An exposed β-strand poses a double problem in recognition: its backbone offers hydrogen bonds that demand precise geometry, while the side chains around it mix greasy surfaces with charges. The SCP domain-containing protein of Mesocestoides corti presents such a site, here faced by a 76-residue minibinder. All structures and effects on binding below come from computation, not experiment.

Target sequence: MKQGIVCLLALLCYAAARVPSRDERHLIMEAHRNIRERVSPSASDMKIMKYSKQLEKQAEMSLTACVIEEHIVTAYSDNETQNLRIFIDEEPTFVNMIYAYAEDEEFYDFENNTCTRECSGYKRIVWANSTRVGCAMHKCGAYGPKHQHPIYTVICQYDPIRKNSAMFDNCL

Starting binder: MRKRKPYFKQERRRIIIIDPDGNETEFEKDADVYYDEDDKPVPAILQQVPLLAKYKVKDHYFNDKGELVIILKEPR

The two are predicted to dock like this:
């Protein structure tokens, strides 16, 4: 009983996940649409992406979004179709995460389907065959000797799994 | 006033991961490094590293070259 009370309070203090509101879901989809419509070279086969509460639930239930061991905070993806990003101090928006990955377009080599620096998150956003996305945010507690630096992780889960081919076909 | 306010800085660091069998994996990655009130770096946040999905972390530190060393223990 007493030990259970302490465990419950600790869980309430450290592991808090939330799903997007209706307005946030609209902004998530608008961001994806904007990015997917503006790929270079222009895509001829970009499918319409829809929001998925099923994928949202997967993102919400992640056990790897907030791993703290020996005073190091880590996060890693459960699968190949998940975008995950850690933010420090200020609670991010879902759109912040999506456009942060969109900036990695500059590292994407369409001709060879390769990245000159890490750009896998961008590739997941623009994969022409991806039709669903769902996201969640995790509050991971706080870092620092006085716990003065809140840590957040945003996760977006996509389907289907990306193929080892060009992310989209061009109009040429 | 007297000391610097602690802060995070994203820095590209060489990372050395030592698994329980003593095998070393080395790569470069952007890491979030915490600088304390004395402006000394502490390893703080690292994401999207496959070996960290497989093994629990035993220890970590910056070595004399400023490389991030992560020592792993038993599988998750």

The binder's third strand pairs with the target's backbone at V73, and its first helix lies against the target's T74 and Y76. Each design is made from, and compared with, the current lead, initially the starting binder.

## Design 1

L52->V, V57->Y and I70->M alter the binder's helix and its fourth and fifth strands. L52 rests on the target's T74, V57 meets its E69 and I72, and I70 grazes I72. The model expects binding to hold, and the lead stays. V52 keeps T74, Y57 lies against E69 and I72, and M70 reaches I72, suggesting that these positions accept nonpolar groups of varied size.

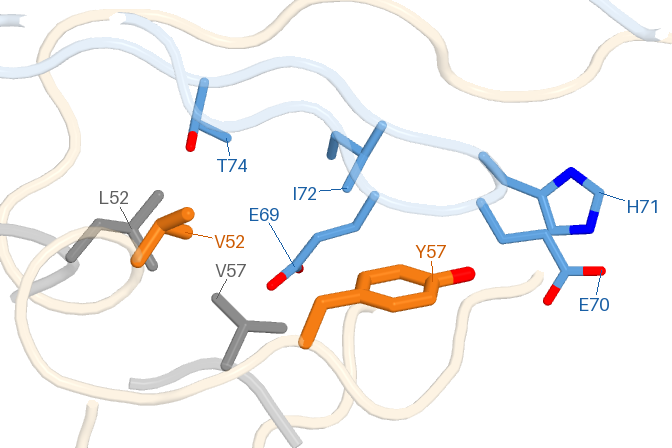
V57->Y and L52->V near the target's E69, I72 and T74, with old side chains gray, new ones orange and target residues blue. Here and below, any dashes link polar atoms that lie close in one sampled model; the text follows the consensus of the predictions, so the two can differ.

## Design 2

This design combines A44->I, Q48->I and H60->R. A44 pairs with the target's V73 backbone, loop residue Q48 hydrogen-bonds to its A75 and S77, and H60 meets its E70 and I72. We'd expect weaker binding than the current lead's, so none is kept. The complex cannot be placed reliably, leaving the cause uncertain, although isoleucine has no side-chain group to replace glutamine's hydrogen bonding.

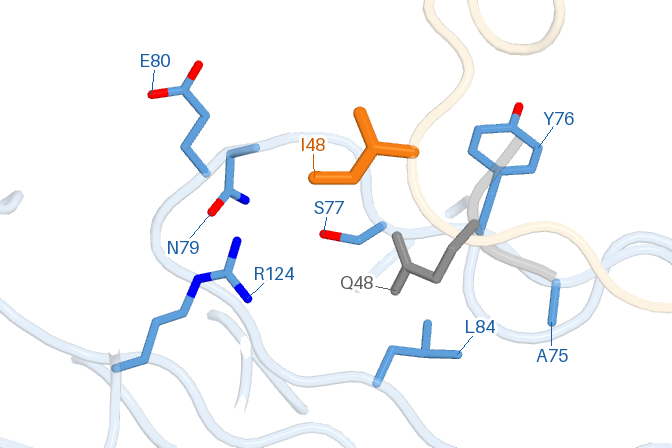
Q48->I beside the target's A75, Y76, S77 and L84.

## Design 3

Next come I45->L, I70->L and R76->L. Strand residue I45 covers the target's V73, I86 and I88, I70 skims its I72, and the binder's terminal R76 forms a salt bridge with the target's E69. Together they make for a worse predicted binder and are dropped. No dependable pose emerges; losing the charge pair or reshaping position 45 could each contribute.

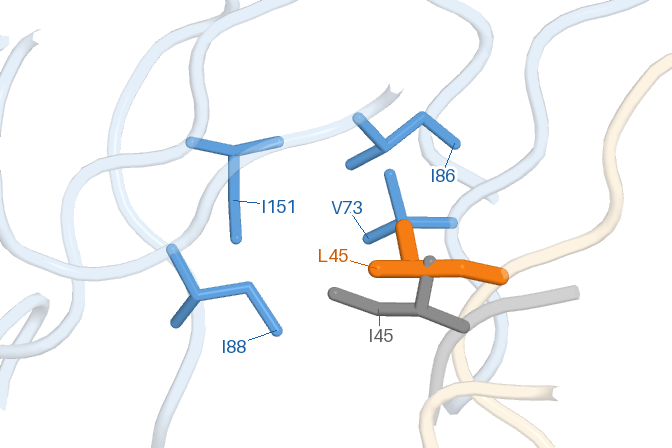
I45->L among the target's V73, I86 and I88.

## Design 4

V57->I enlarges a fourth-strand residue that touches the target's I72 and hydrogen-bonds through its backbone to the target's E69. The predicted effect is essentially nil, and valine stays. I57 preserves that bond and leans on the target's E70 in place of I72. As with tyrosine, one modest contact seems to be traded for another.

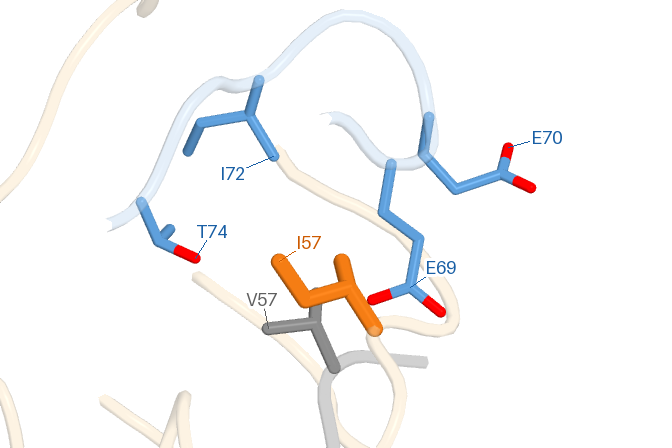
V57->I near the target's E69, E70 and I72.

## Design 5

D32->Y replaces a second-strand carboxylate lying against the target's I88. Afterward the binder is predicted to bind as before, and the lead is unchanged. Y32 touches the same isoleucine. An aromatic ring might seem the better partner for a hydrocarbon, but it finds no further contacts here.

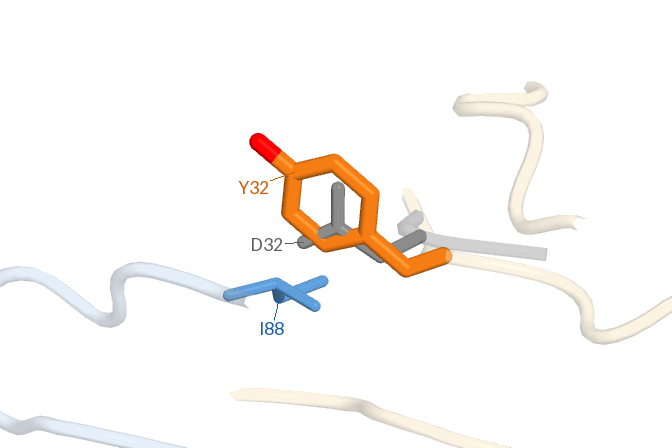
D32->Y beside the target's I88.

## Design 6

P6->Y changes a loop residue that brushes the target's Q148 and H149, and A53->F a helix residue resting on its Y76. The modelled interaction is about unaffected, and neither is adopted. Y6 reaches the target's P145 and F53 stays on Y76, while the binder's A44 loses the target's Y143. Both rings apparently fit without net gain.

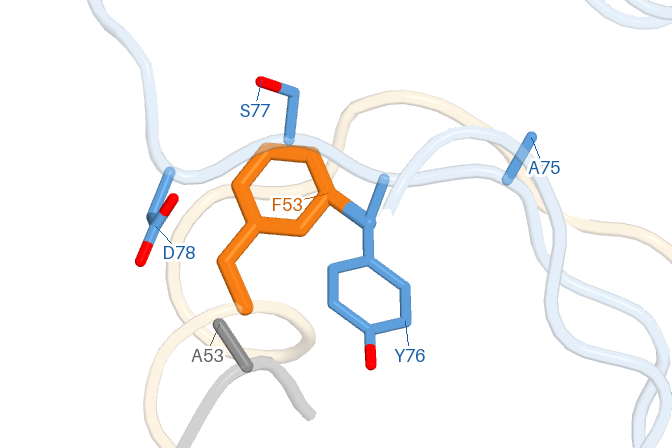
A53->F beside the target's Y76 and S77.

## Design 7

R12->A removes a positive charge near the target's R117, I45->E changes the residue covering its V73, I86 and I88, and A53->S changes one touching its Y76. The model expects binding to fall sharply, and the set is discarded. Without a trustworthy pose the reason is conjecture, but burying a carboxylate among aliphatic side chains could easily outweigh any relief of repulsion.

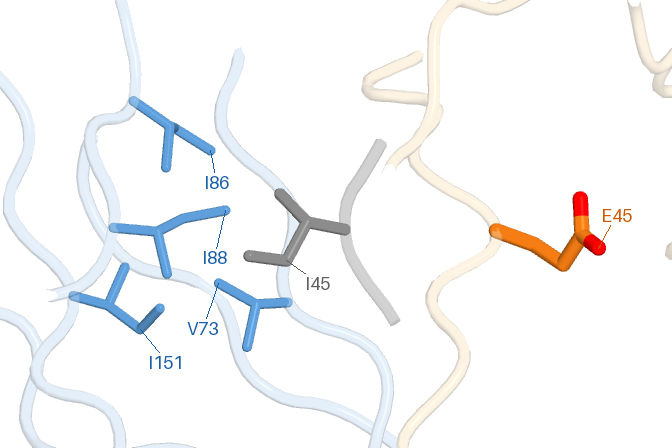
I45->E, laid onto the earlier design's pose, among the target's V73, I86 and I88.

## Design 8

Y34->V and P43->G change the binder's second and third strands. Y34 contacts the target's Y143, P145, Q148 and H149, while P43 only skirts its H71 and Y143. We'd expect stronger binding, and this variant becomes the current lead.

V34 retains only Y143, and G43 remains marginal. The binder's A44 leaves Y143 but gains a backbone hydrogen bond with the target's H71. Removing proline's constraining ring may let the strand pairing extend, though the two substitutions are not tested apart.

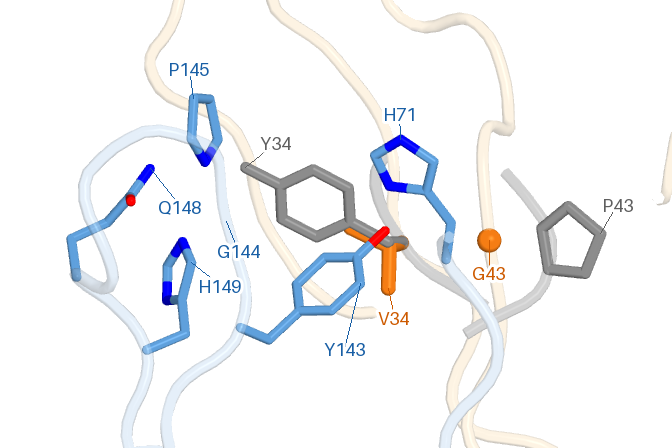
Y34->V and P43->G near the target's H71, Y143, P145 and H149.

## Design 9

V49->T and L52->Q add polarity where V49 grazes the target's Y76 and L52 sits on its T74. The pair makes for a worse predicted binder and is set aside. T49 remains peripheral, Q52 hardly reaches T74, and the binder loses Q48's bond to the target's S77 and I70's contact with its I72. Since valine was tolerated at 52, nonpolar character may matter more there than length.

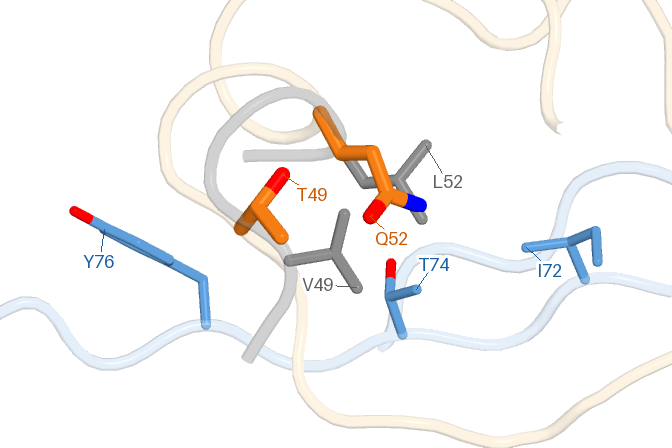
L52->Q and V49->T near the target's I72, T74 and Y76.

## Design 10

This design joins K29->Q, D32->R and Q48->H. In the current lead, second-strand residues K29 and D32 have no lasting target contact, while Q48 engages the target's A75, Y76 and S77. The predicted effect is favorable, and all three are carried forward.

Q29 stays clear, R32 lies against the target's I88, and H48 only brushes its T74 and A75. The binder's V42 and L52 gain the target's H71 and I72, respectively, as V57 leaves I72. These mixed shifts do not identify the source of the gain.

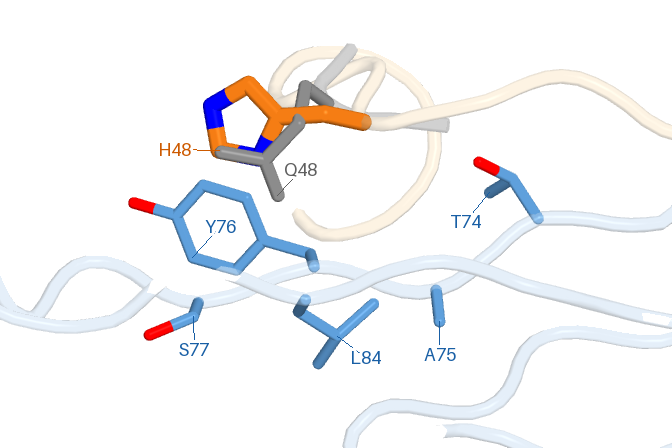
Q48->H beside the target's T74, A75, Y76 and S77.

## Design 11

P50->K replaces a helix proline resting on the target's Y76. Afterward the binder is predicted to bind more tightly, making this the current lead. K50 still lies against Y76, but its neighbors gain hydrogen bonds: the backbones of H48 and V49 to the target's T74, and H48 to the target's S77 backbone. Releasing proline's restraint plausibly lets the preceding loop settle, while lysine's methylenes preserve contact with the ring.

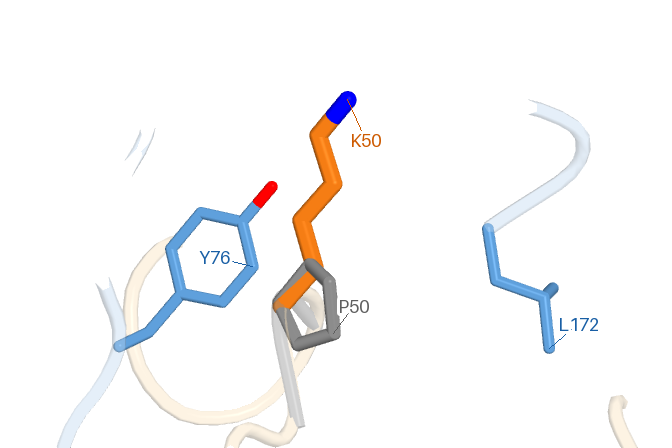
P50->K near the target's Y76 and L172.

## Design 12

I45->L and A53->L alter the residues touching the target's V73, I86 and I88 patch and its Y76, respectively. The modelled interaction suffers greatly, and neither is kept. L53 adds the target's V67, but L45 loses I86, and the binder's R32, Q47 and H48 also shed contacts. Because phenylalanine was tolerated at 53 in an earlier lead, suspicion falls on position 45, where isoleucine's branching may fit better.

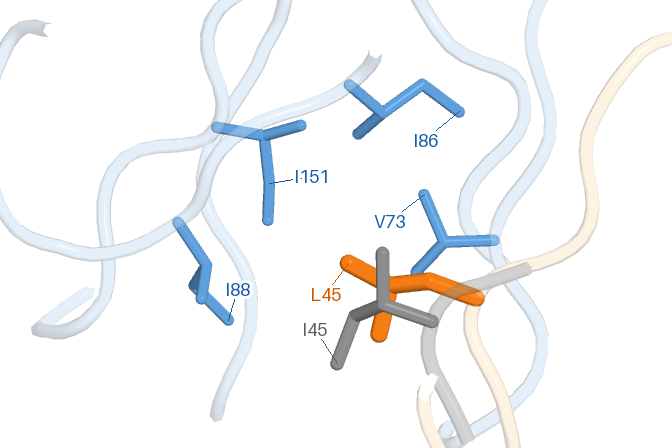
I45->L against the target's V73, I86 and I88.

## Design 13

Here the substitutions are R32->M, G43->A and R76->S. R32 touches the target's I88, G43 skims its H71 and I72, and R76 meets its V67 and E69. The model expects binding to fall steeply, so the lead stands. M32 keeps I88 and A43 meets H71, but S76 disengages and the binder's H48 loses its bond to the target's S77. The missing salt bridge is a plausible cause, though the added methyl at 43 may also shift the strand.

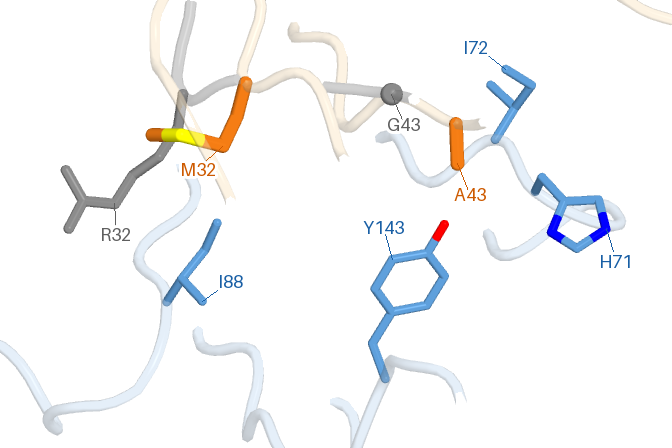
G43->A and R32->M near the target's H71, I72, I88 and Y143.

## Design 14

P6->E, L46->E and L68->Y are made together. P6 has no steady partner, L46's backbone bonds to the target's V73 and T74, and fifth-strand L68 touches its I72. We'd expect much weaker binding, and all are dropped. E6 grazes the target around P145, while E46 and Y68 keep their predecessors' contacts, yet the binder's H48 and V49 lose their bonds to T74, and H48 its bond to S77. A charge at 46 may unsettle the adjoining loop.

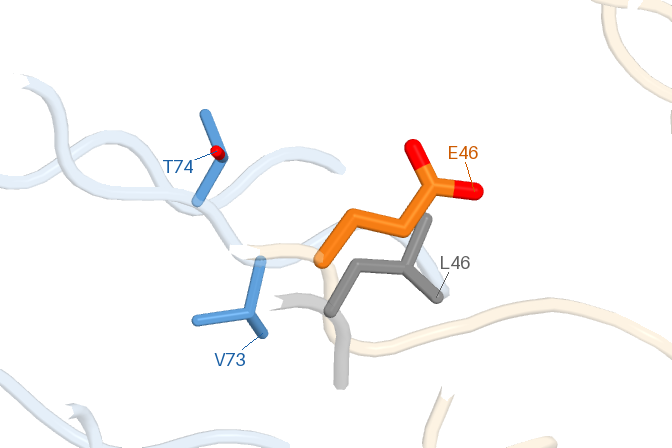
L46->E beside the target's V73 and T74.

## Design 15

A44->L enlarges a residue whose backbone pairs with the target's H71 and V73. It makes for a far worse predicted binder, and alanine stays. L44 keeps the pairing, but neighboring I45 loses the target's I86. Extra bulk probably displaces the strand enough to spoil that fit, consistent with the earlier design bearing isoleucine at 44.

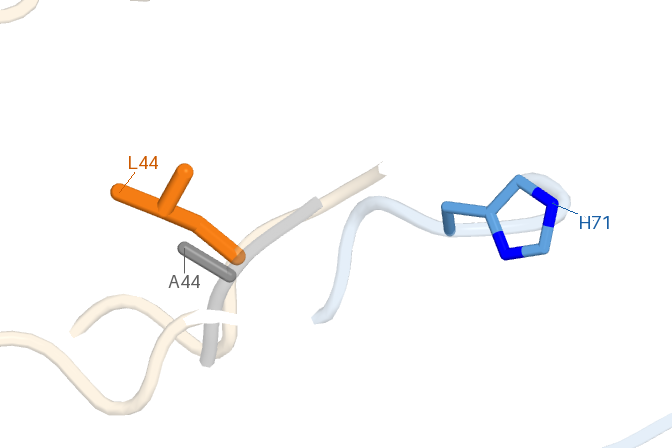
A44->L beside the target's H71.

## Design 16

K50->R changes the residue on the target's Y76, and R76->E reverses the binder's charge facing the target's E69. The predicted effect is strongly unfavorable, and both are discarded. R50 leaves the ring for the target's S77 backbone and a salt bridge with its E80, as H48 loses S77. The binder's E76 disengages and its K56 pairs with E69. The new charge pairs apparently cannot replace what is lost.

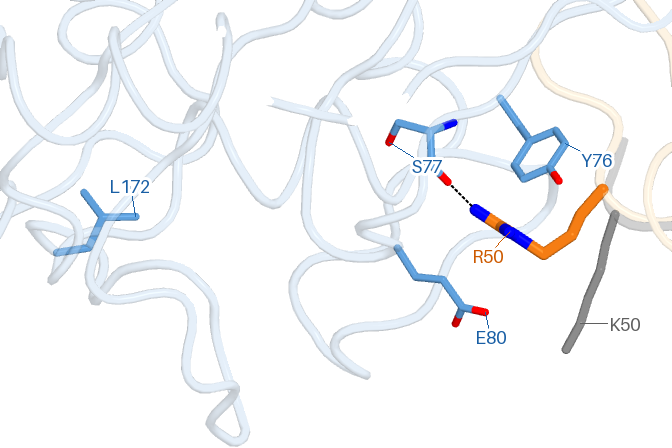
K50->R near the target's Y76, S77 and E80.

## Design 17

A44->L is combined with L46->H, changing strand residues whose backbones bind the target's H71, V73 and T74. The binder is expected to bind much more loosely, and the lead remains. Strand pairing survives, but H46, H48 and V49 all lose their bonds to T74, and H48 releases S77. Leucine at 44 could explain the decline alone, although the loop's loosening echoes the other polar substitution at 46.

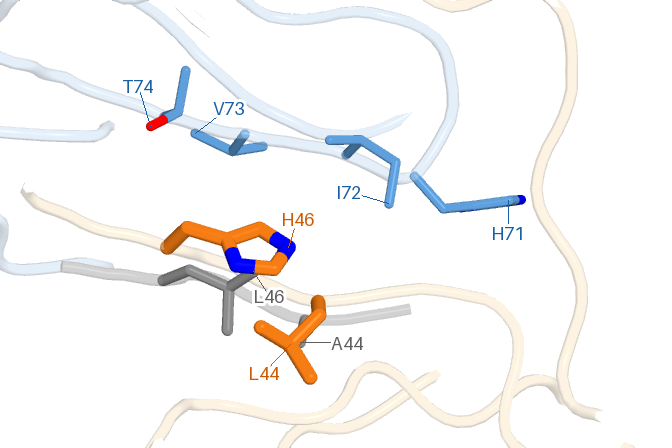
L46->H and A44->L along the target's H71, I72, V73 and T74.

## Design 18

This design carries H48->V, K50->I and K56->H. H48 engages the target's T74 through S77 and its L84, K50 lies on its Y76, and fourth-strand K56 grazes its E69. The modelled interaction suffers badly, so none is adopted. V48 retains only L84, I50 leaves Y76, and H56 hydrogen-bonds to E69. That new bond probably cannot offset the loop's lost hydrogen bonds and ring contacts.

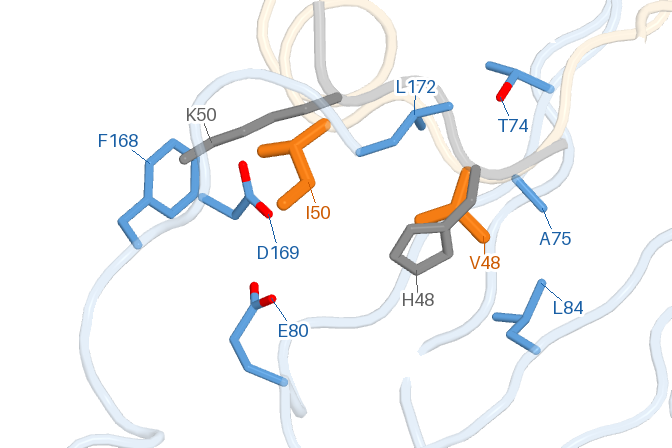
H48->V and K50->I near the target's T74, A75, E80 and L84.

## What the target wants

The best overall is design 11, carrying K29->Q, D32->R, Y34->V, P43->G, Q48->H and P50->K. It is predicted to bind far better than the starting binder, with a confidently modelled interface.

Final binder: MRKRKPYFKQERRRIIIIDPDGNETEFEQDARVVYDEDDKPVGAILQHVKLLAKYKVKDHYFNDKGELVIILKEPR

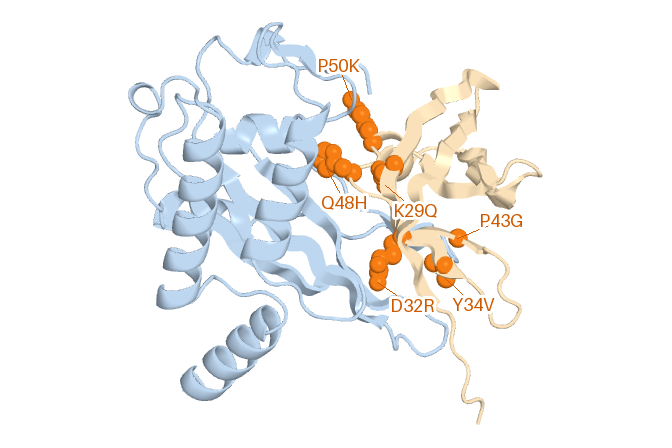
The whole final complex, with the target pale blue, the binder pale orange and side chains that differ from the start as orange spheres.

The predictions favor a binder strand paired with the target's H71 and V73, followed by a loop hydrogen-bonded to its T74, A75 and S77. Along that strand they favor glycine at 43, a small residue at 44, isoleucine at 45 over the target's V73, I86 and I88, and leucine at 46. Beyond it they favor a hydrogen-bonding side chain such as histidine at 48, lysine rather than proline at 50 against the target's Y76, a nonpolar residue at 52, and arginine at 76 facing the target's E69. Binder position 57 appears permissive.

They disfavor bulk at 44, reshaping or charging 45, polarity at 46 or 52, aliphatic residues at 48, and loss of the terminal arginine. Among these gains and losses, only the effects of P50->K and A44->L are isolated; the other preferences are inferred from substitutions made together.